Substitutions in a minibinder against a YtxH domain-containing protein

The target is the YtxH domain-containing protein of Levilactobacillus brevis.

Target sequence: MGIGRFIMGTTLAAGAGLAAYLVATQQDPRTWGQRVKHQVRETSNQITAIRQSADRVSASTQQLTTAITAAEPVLADIQGAVDKFTFKIAPRVANIEEIVAKWDQN

Starting binder sequence: SEIDFLKRTIKTLEAKAYIIGVPGLGIINGALDILEIQLALAKGDKAEEADIRRKMAILKNVRKTMYATNSDLKARIKNREKMIKFLEALNN

This is the structural model for those sequences.
Amino acid sequence: MGIGRFIMGTTLAAGAGLAAYLVATQQDPRTWGQRVKHQVRETSNQITAIRQSADRVSASTQQLTTAITAAEPVLADIQGAVDKFTFKIAPRVANIEEIVAKWDQN
Amino acid sequence: SEIDFLKRTIKTLEAKAYIIGVPGLGIINGALDILEIQLALAKGDKAEEADIRRKMAILKNVRKTMYATNSDLKARIKNREKMIKFLEALNN
């Protein structure tokens, strides 16, 4: 199970990196994950529309389309890391919110 | 009219330049920021560092081509604006 242990370790490292990023930028993990998902989908849709109109346009636009196609797996990997991080911390965020709400009642 | 057609074409080019320059670059720069953090955390793991740097190079190439496309779109807008000015001068 070396591959499974390696994959688990890589997932934890990716989650720690994302956590540090969110702390440094003071962003809520659930909201950030939803915003990243939306932005990636919306940007991908908009770039596809540009690609379709670019079939009649310059070489620079064709080079952009090629570069975006190469980047799609990378963006998917990052989105997957965000999804895994959000799934792993959701119970802890809910628990923290409940504790804070009880604190405010006192 | 030719002027109205050119003005509509400018609006289309401006919309394309905006999409690339604001949400498009925003997503790429955000993804690069995440990869930079992951690279720092992977210190000492040569295989992981190499994989992260490969992903960064792919995204940096996207950013480079986004800048080049934006520059081309802006040049096309300027050329059409010059043509409109010329045609307006002929009509006045």

All structures and binding outcomes here come from computed models of the complex, not from measurements.

Variant 1. The binder takes valine in place of Ile58 and serine in place of Thr69, both in its second helix. The starting design, which is the first reference, has no reliable placement on the target, so neither residue has assignable contacts. All told, the variant is predicted to bind more weakly. It cannot be placed reliably either, and the effects of the two shortened side chains cannot be separated.

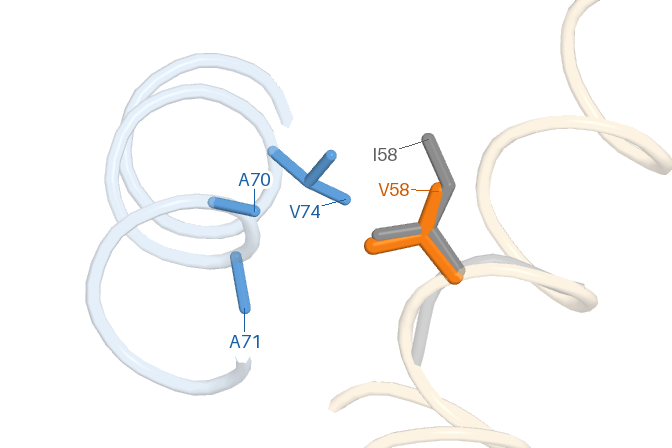
Valine (orange) in place of Ile58 (gray), with target Ala70, Ala71 and Val74 (blue) and the old binder laid onto the new pose. In every panel, a dashed line is a polar contact in that particular model; the text counts only contacts that most of the models share.

Variant 2. Histidine goes in place of Leu41, a first-helix binder residue with no known partner. Following this substitution, the modelled complex is about equally stable. Its geometry remains uncertain, and the starting design stays the reference.

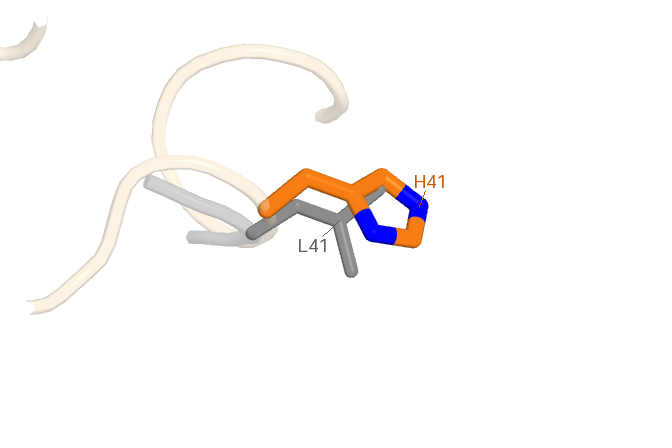
Histidine in place of Leu41, with the old binder overlaid on the new pose and no target residue near enough to draw.

Variant 3. Phenylalanine goes in place of Glu48 in the binder's second helix, again without defined contacts. With it, the binder roughly matches the reference in predicted binding. Trading a charge for an aromatic ring here yields no dependable pose, and Glu48 stays.

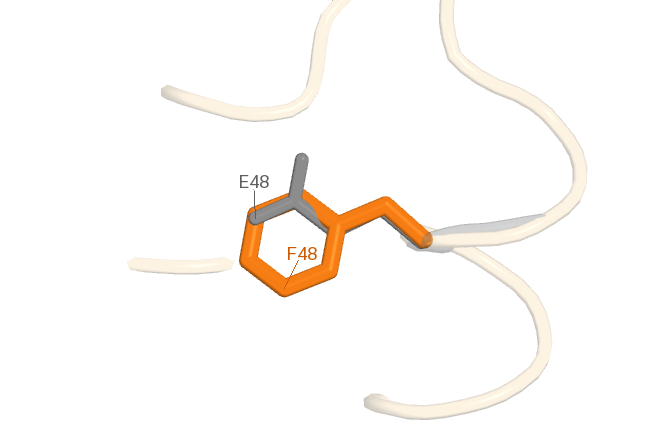
Phenylalanine in place of Glu48, with the old binder overlaid on the new pose and no target residue within drawing range.

Variant 4. The binder's second helix takes lysine in place of Ala68 and arginine in place of Met83, neither of which has assignable contacts. The pair shifts predicted binding very favorably, and the complex now has a defined pose. Arg83 hydrogen-bonds to target Thr43 and Gln46 and lies against both and Ile50, while Lys68 only grazes target Ser60. Arginine's long stem and polar tip plausibly suit this mixed patch, although this variant alone cannot apportion the credit. Both substitutions enter the reference.

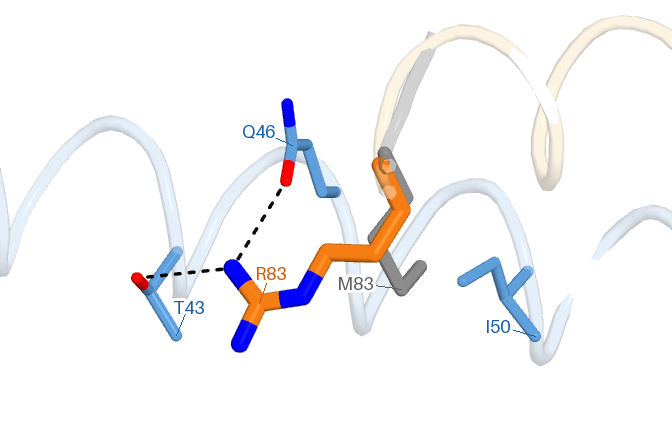
Arginine in place of Met83 beside target Thr43, Gln46 and Ile50, with the old binder overlaid on the new pose.

Variant 5. Serine goes in place of Ala31, which reaches from the binder's first helix to brush target Leu75 and Ile78. The variant is predicted to be affinity-lowering. Serine makes the same faint contacts, so the cost may come from setting a hydroxyl beside two hydrophobic side chains that cannot hydrogen-bond to it. Ala31 stays.

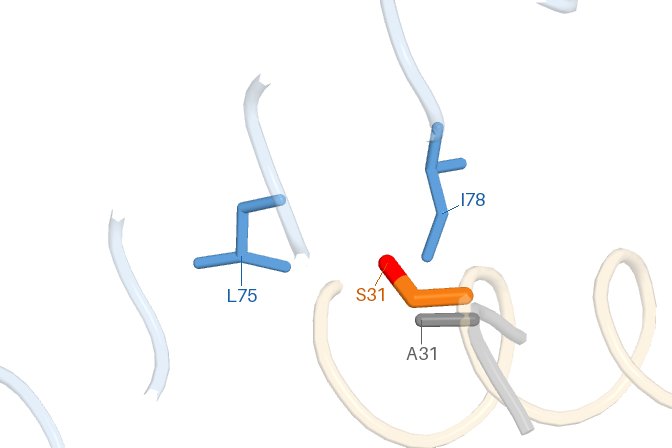
Serine in place of Ala31, near target Leu75 and Ile78.

Variant 6. The binder takes leucine in place of Met66, which rests on target Leu64, and threonine in place of Phe86, which covers target Gln39, Glu42 and Gln46. Overall, the variant is expected to bind far more weakly and is set aside. It no longer has a dependable pose. Losing the broad ring, exchanging flexible methionine for a branched side chain, or both could be responsible.

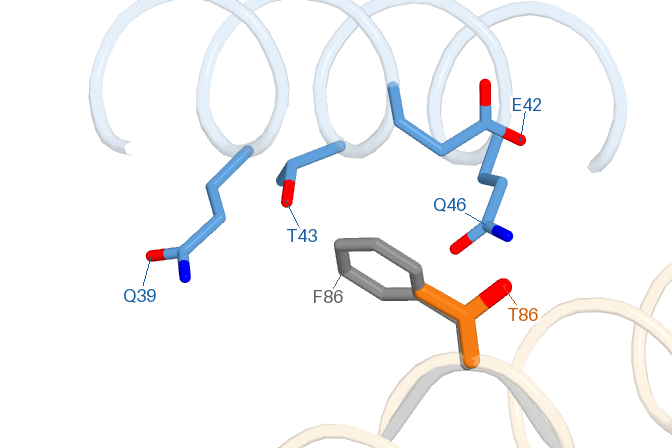
Threonine in place of Phe86 beside target Gln39, Glu42, Thr43 and Gln46, with the variant overlaid on the earlier pose.

Variant 7. Tyrosine goes in place of binder Arg83, which hydrogen-bonds to target Thr43 and Gln46 and touches Ile50. After the exchange, the computed complex is about as stable as before. Tyr83 keeps only the Ile50 contact. Binder Asn79 also loses target Ala49 and Ser53, and binder Phe86 loses target Gln39. The large ring may compensate, but the contacts do not explain why these losses cost so little. The reference keeps arginine.

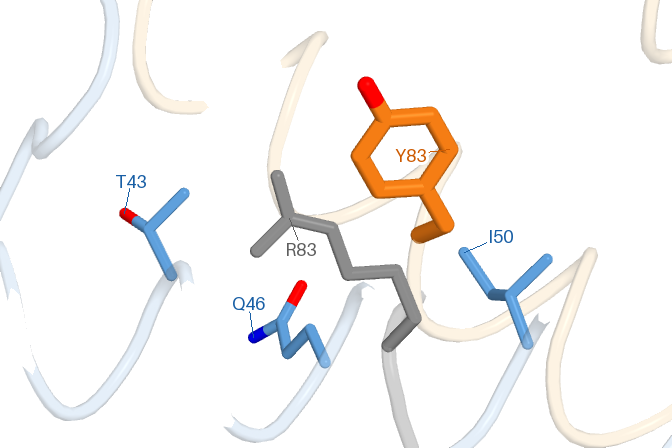
Tyrosine in place of Arg83, with target Thr43, Gln46 and Ile50.

Variant 8. Glutamine goes in place of the same Arg83, which spans target Thr43, Gln46 and Ile50. With glutamine there, the binder falls far short of the reference in predicted binding. Its placement becomes uncertain. Glutamine can hydrogen-bond but is smaller than arginine or tyrosine, which suggests that polarity without enough reach or packing surface is insufficient here.

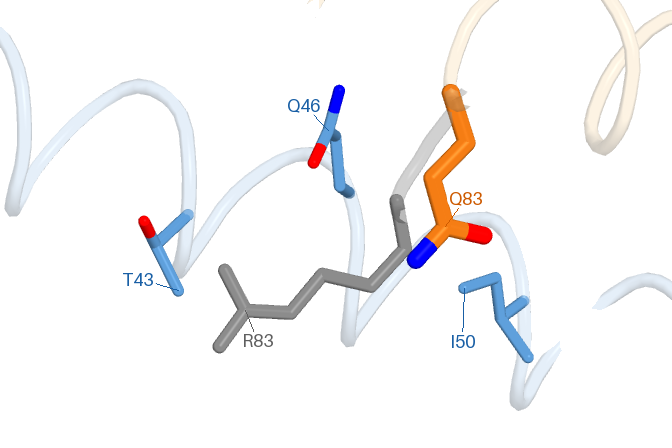
Glutamine in place of Arg83, with target Thr43, Gln46 and Ile50.

Variant 9. Leucine goes in place of binder Thr69, which hydrogen-bonds to the backbone of target Ser60 and leans on Leu64. Placed in the reference, it shifts modelled binding favorably. Leu69 gives up the hydrogen bond and sits against target Ser60 and Thr61. Its larger nonpolar surface, along with a stronger preference for helices than threonine has, probably outweighs that loss. This variant becomes the reference.

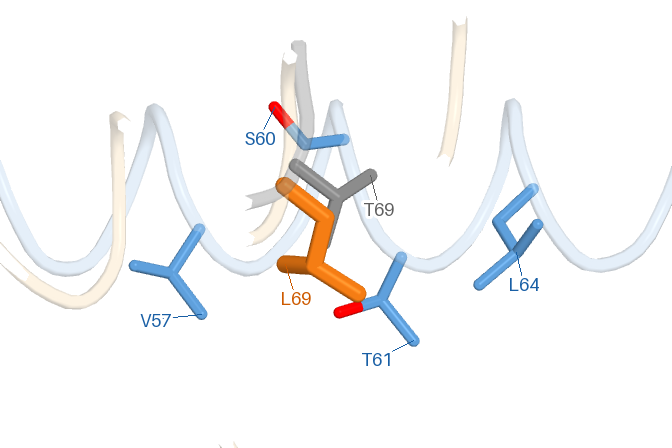
Leucine in place of Thr69, among target Val57, Ser60, Thr61 and Leu64.

Variant 10. Asparagine goes in place of Thr65, which meets target Gln63 and Leu64 from the binder's second helix. The prediction classes the variant as roughly affinity-preserving. Asn65 touches the same two residues, so either small polar side chain seems adequate. The reference is unchanged.

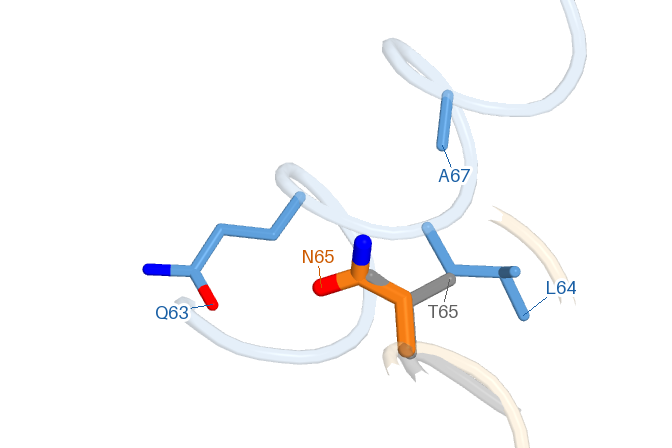
Asparagine in place of Thr65, near target Gln63, Leu64 and Ala67.

Variant 11. Lysine goes in place of Leu90, which lies against target Gln39 near the binder's C-terminus. On balance, the variant is predicted to bind more weakly and is not kept. Lys90 still meets Gln39, so the contacts do not account for the drop. A flexible, charged side chain may simply make a poorer packing surface than leucine.

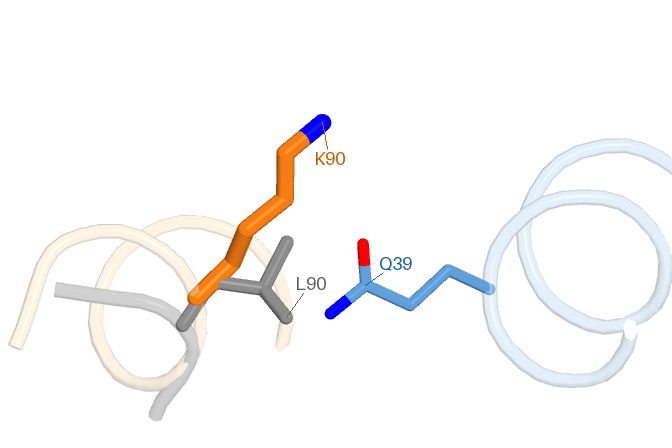
Lysine in place of Leu90, beside target Gln39.

Variant 12. Valine goes in place of binder Leu59, which contacts target Val74 and Leu75. Following the substitution, the predicted stability of the complex is about the same. The shorter Val59 keeps Val74 but no longer reaches Leu75, suggesting that this second contact contributes little. Leu59 stays.

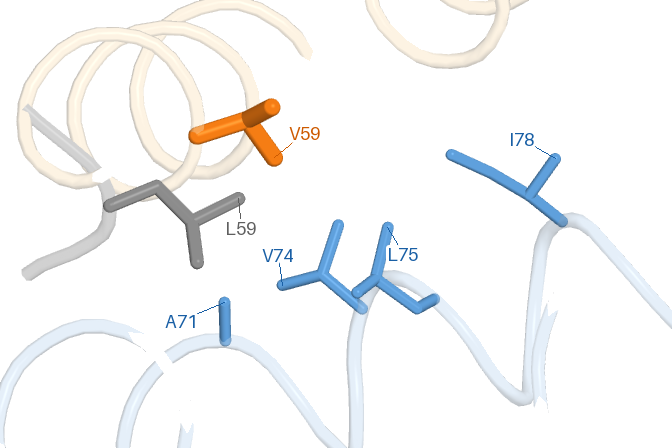
Valine in place of Leu59, with target Ala71, Val74, Leu75 and Ile78.

Variant 13. Methionine, the starting residue, goes in place of binder Arg83, which in the current reference both touches and hydrogen-bonds to target Thr43 and Gln46. With methionine restored, the binder underperforms the reference in computed binding. Met83 rests on target Gln46 and Ile50 without hydrogen bonds, while binder Phe86 trades target Gln39 for Thr43. This single reversal supports a contribution from arginine itself, probably through its reach and polar tip, and Arg83 stays.

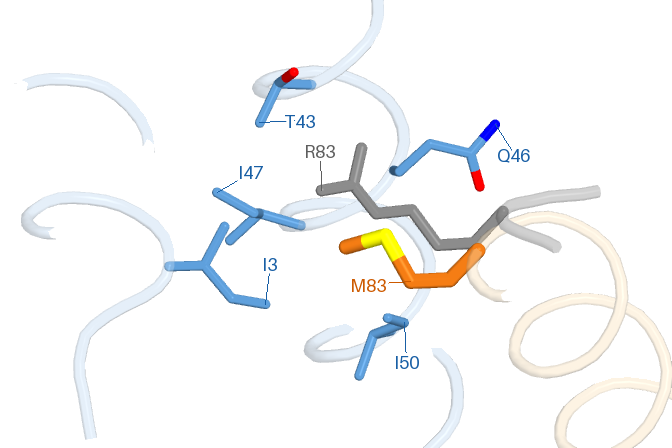
Methionine in place of Arg83, with target Ile3, Thr43, Gln46, Ile47 and Ile50.

Variant 14. Leucine goes in place of binder Arg83, the hydrogen-bonding partner of target Thr43 and Gln46. The substitution shifts predicted binding unfavorably and is dropped. Leu83 touches only target Ile50. Tyrosine has that same lone contact without a clear penalty in the earlier reference, so leucine may lack the size needed to offset the missing hydrogen bonds.

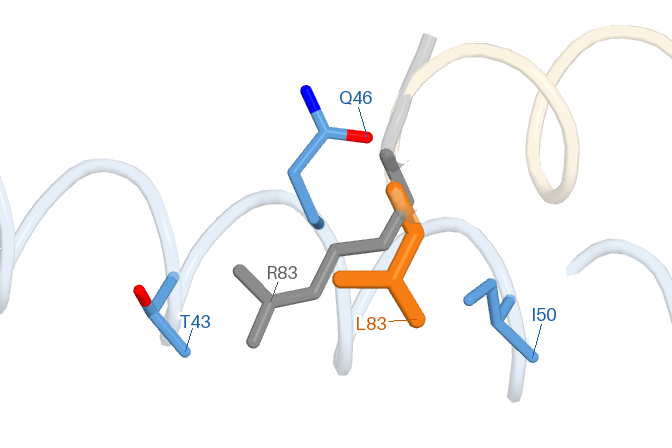
Leucine in place of Arg83, with target Thr43, Gln46 and Ile50.

Variant 15. Tyrosine goes in place of binder Leu69, which sits against target Ser60 and Thr61. The variant is modelled as essentially affinity-preserving. Tyr69 holds both contacts and adds target Leu64. The site appears to have room for a ring, although leucine may already supply most of the useful packing. Leu69 stays.

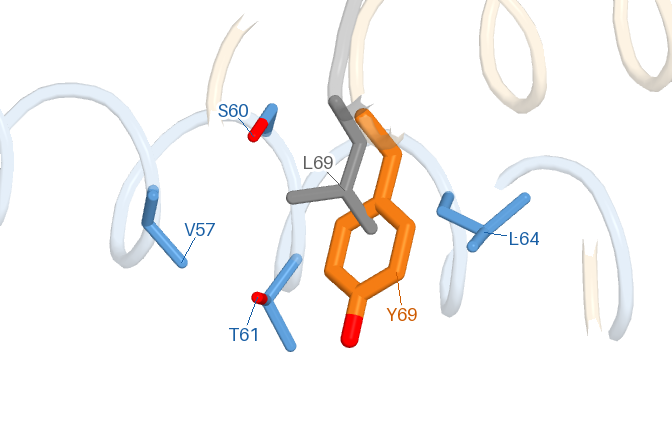
Tyrosine in place of Leu69, among target Val57, Ser60, Thr61 and Leu64.

Variant 16. Valine goes in place of Ile20, a first-helix binder residue that just reaches target Leu64. All told, the variant is expected to bind much as the reference does. Val20 has no consistent contact with the target, which suggests that the original one is too marginal to matter. The reference keeps isoleucine.

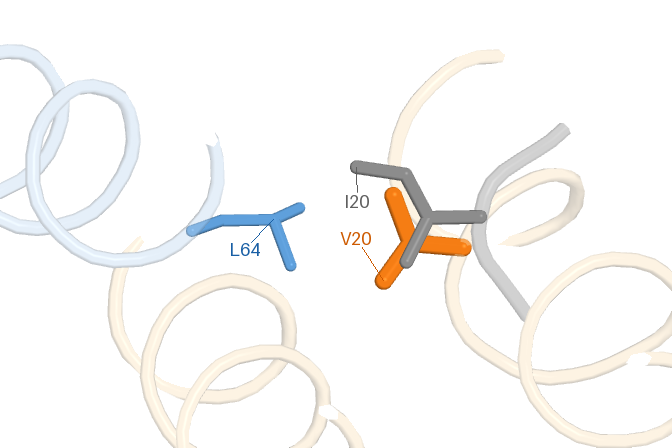
Valine in place of Ile20, near target Leu64.

Variant 17. Histidine goes in place of binder Phe86, whose ring lies across target Gln39, Glu42 and Gln46. Following this change, the modelled complex is far less stable. His86 gains a hydrogen bond to target Thr43 and keeps Gln46, but loses Gln39 and Glu42, and binder Arg83 loses its packing against Thr43. These polar target side chains have nonpolar stems, and covering them with a broad hydrophobic ring seems worth more than the new bond. Phe86 stays.

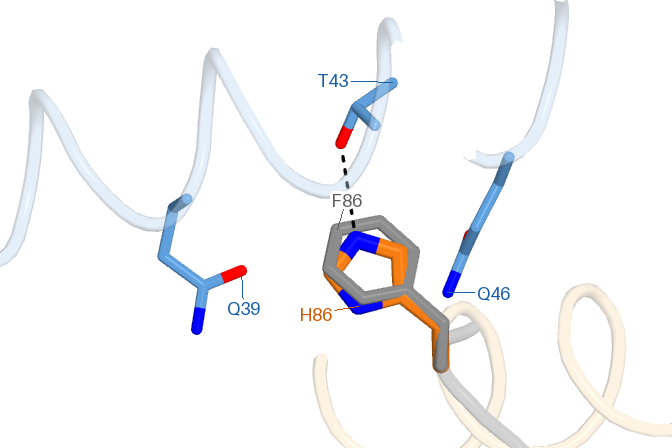
Histidine in place of Phe86 beside target Gln39, Thr43 and Gln46, with the old binder overlaid on the new pose.

Variant 18. Leucine goes in place of binder Arg76, which runs along target Ser53, Ala54 and Val57. With leucine there, the binder outperforms the reference in predicted binding. Leu76 retains those contacts and adds target Ile50. Nearby, binder Asp72 gains a salt bridge with target Arg56, and binder Asn79 also reaches Ile50. Leucine probably suits this largely nonpolar patch better, and removing a positive charge may free Asp72 to pair with Arg56. This variant becomes the reference.

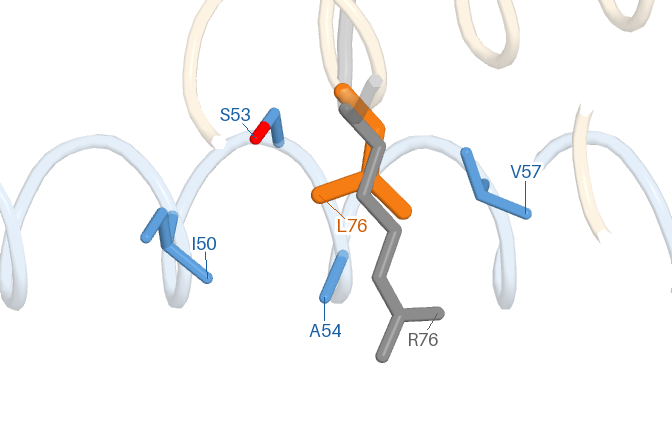
Leucine in place of Arg76, among target Ile50, Ser53, Ala54 and Val57.

Variant 19. Aspartate goes in place of binder Asn79, which touches target Ala49 and Ile50 and hydrogen-bonds to Ser53 and the Ala49 backbone. The substitution leaves predicted binding about where it was. Asp79 keeps the packing and the Ser53 bond but loses the backbone bond, as expected without an amide donor. The salt bridge from binder Asp72 to target Arg56 and the contact from binder Leu76 to Ile50 also disappear. The contacts leave the neutral outcome unexplained, and Asn79 stays.

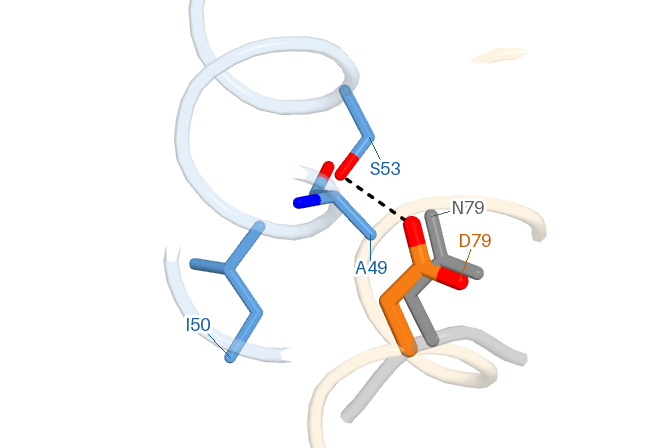
Aspartate in place of Asn79, with target Ala49, Ile50 and Ser53.

The best design overall is variant 18, which carries Lys68, Leu69, Leu76 and Arg83. It has a confidently modelled interface and is predicted to bind far better than the start.

Final binder sequence: SEIDFLKRTIKTLEAKAYIIGVPGLGIINGALDILEIQLALAKGDKAEEADIRRKMAILKNVRKTMYKLNSDLKALIKNREKRIKFLEALNN

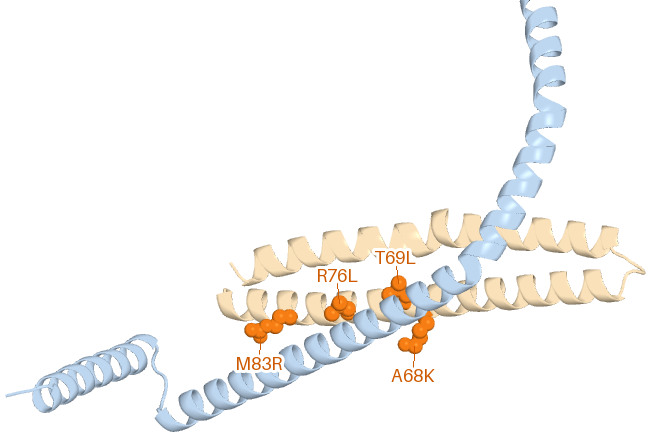
The whole final complex, with the target pale blue, the binder pale orange and the side chains that differ from the start as orange spheres.

The predictions favor a long binder helix that follows the target's helical surface from Gln39 to Ile78. At one end, binder Ala31, Ile34, Leu35, Ile58, Leu59, Val62 and Met66 cover the hydrophobic target stretch from Leu64 to Ile78, and binder Lys55 pairs with target Asp77. In the middle, the models prefer leucine or tyrosine to threonine at binder position 69, and leucine to arginine at 76. Alongside these, binder Leu73 meets target Val57, while binder Asp72 and Asn79 make polar links to target Arg56 and Ser53, respectively.

At the more polar end, the predictions favor arginine at binder position 83, reaching target Thr43 and Gln46, with tyrosine the only comparable alternative tried. They also favor phenylalanine at 86 and leucine at 90, so even this polar surface appears to reward nonpolar packing. Binder positions 20, 59, 65 and 79 tolerate the conservative substitutions tried. The choices to avoid, on these predictions, are serine at 31, methionine or leucine at 83, lysine at 90 and, above all, glutamine at 83 or histidine at 86.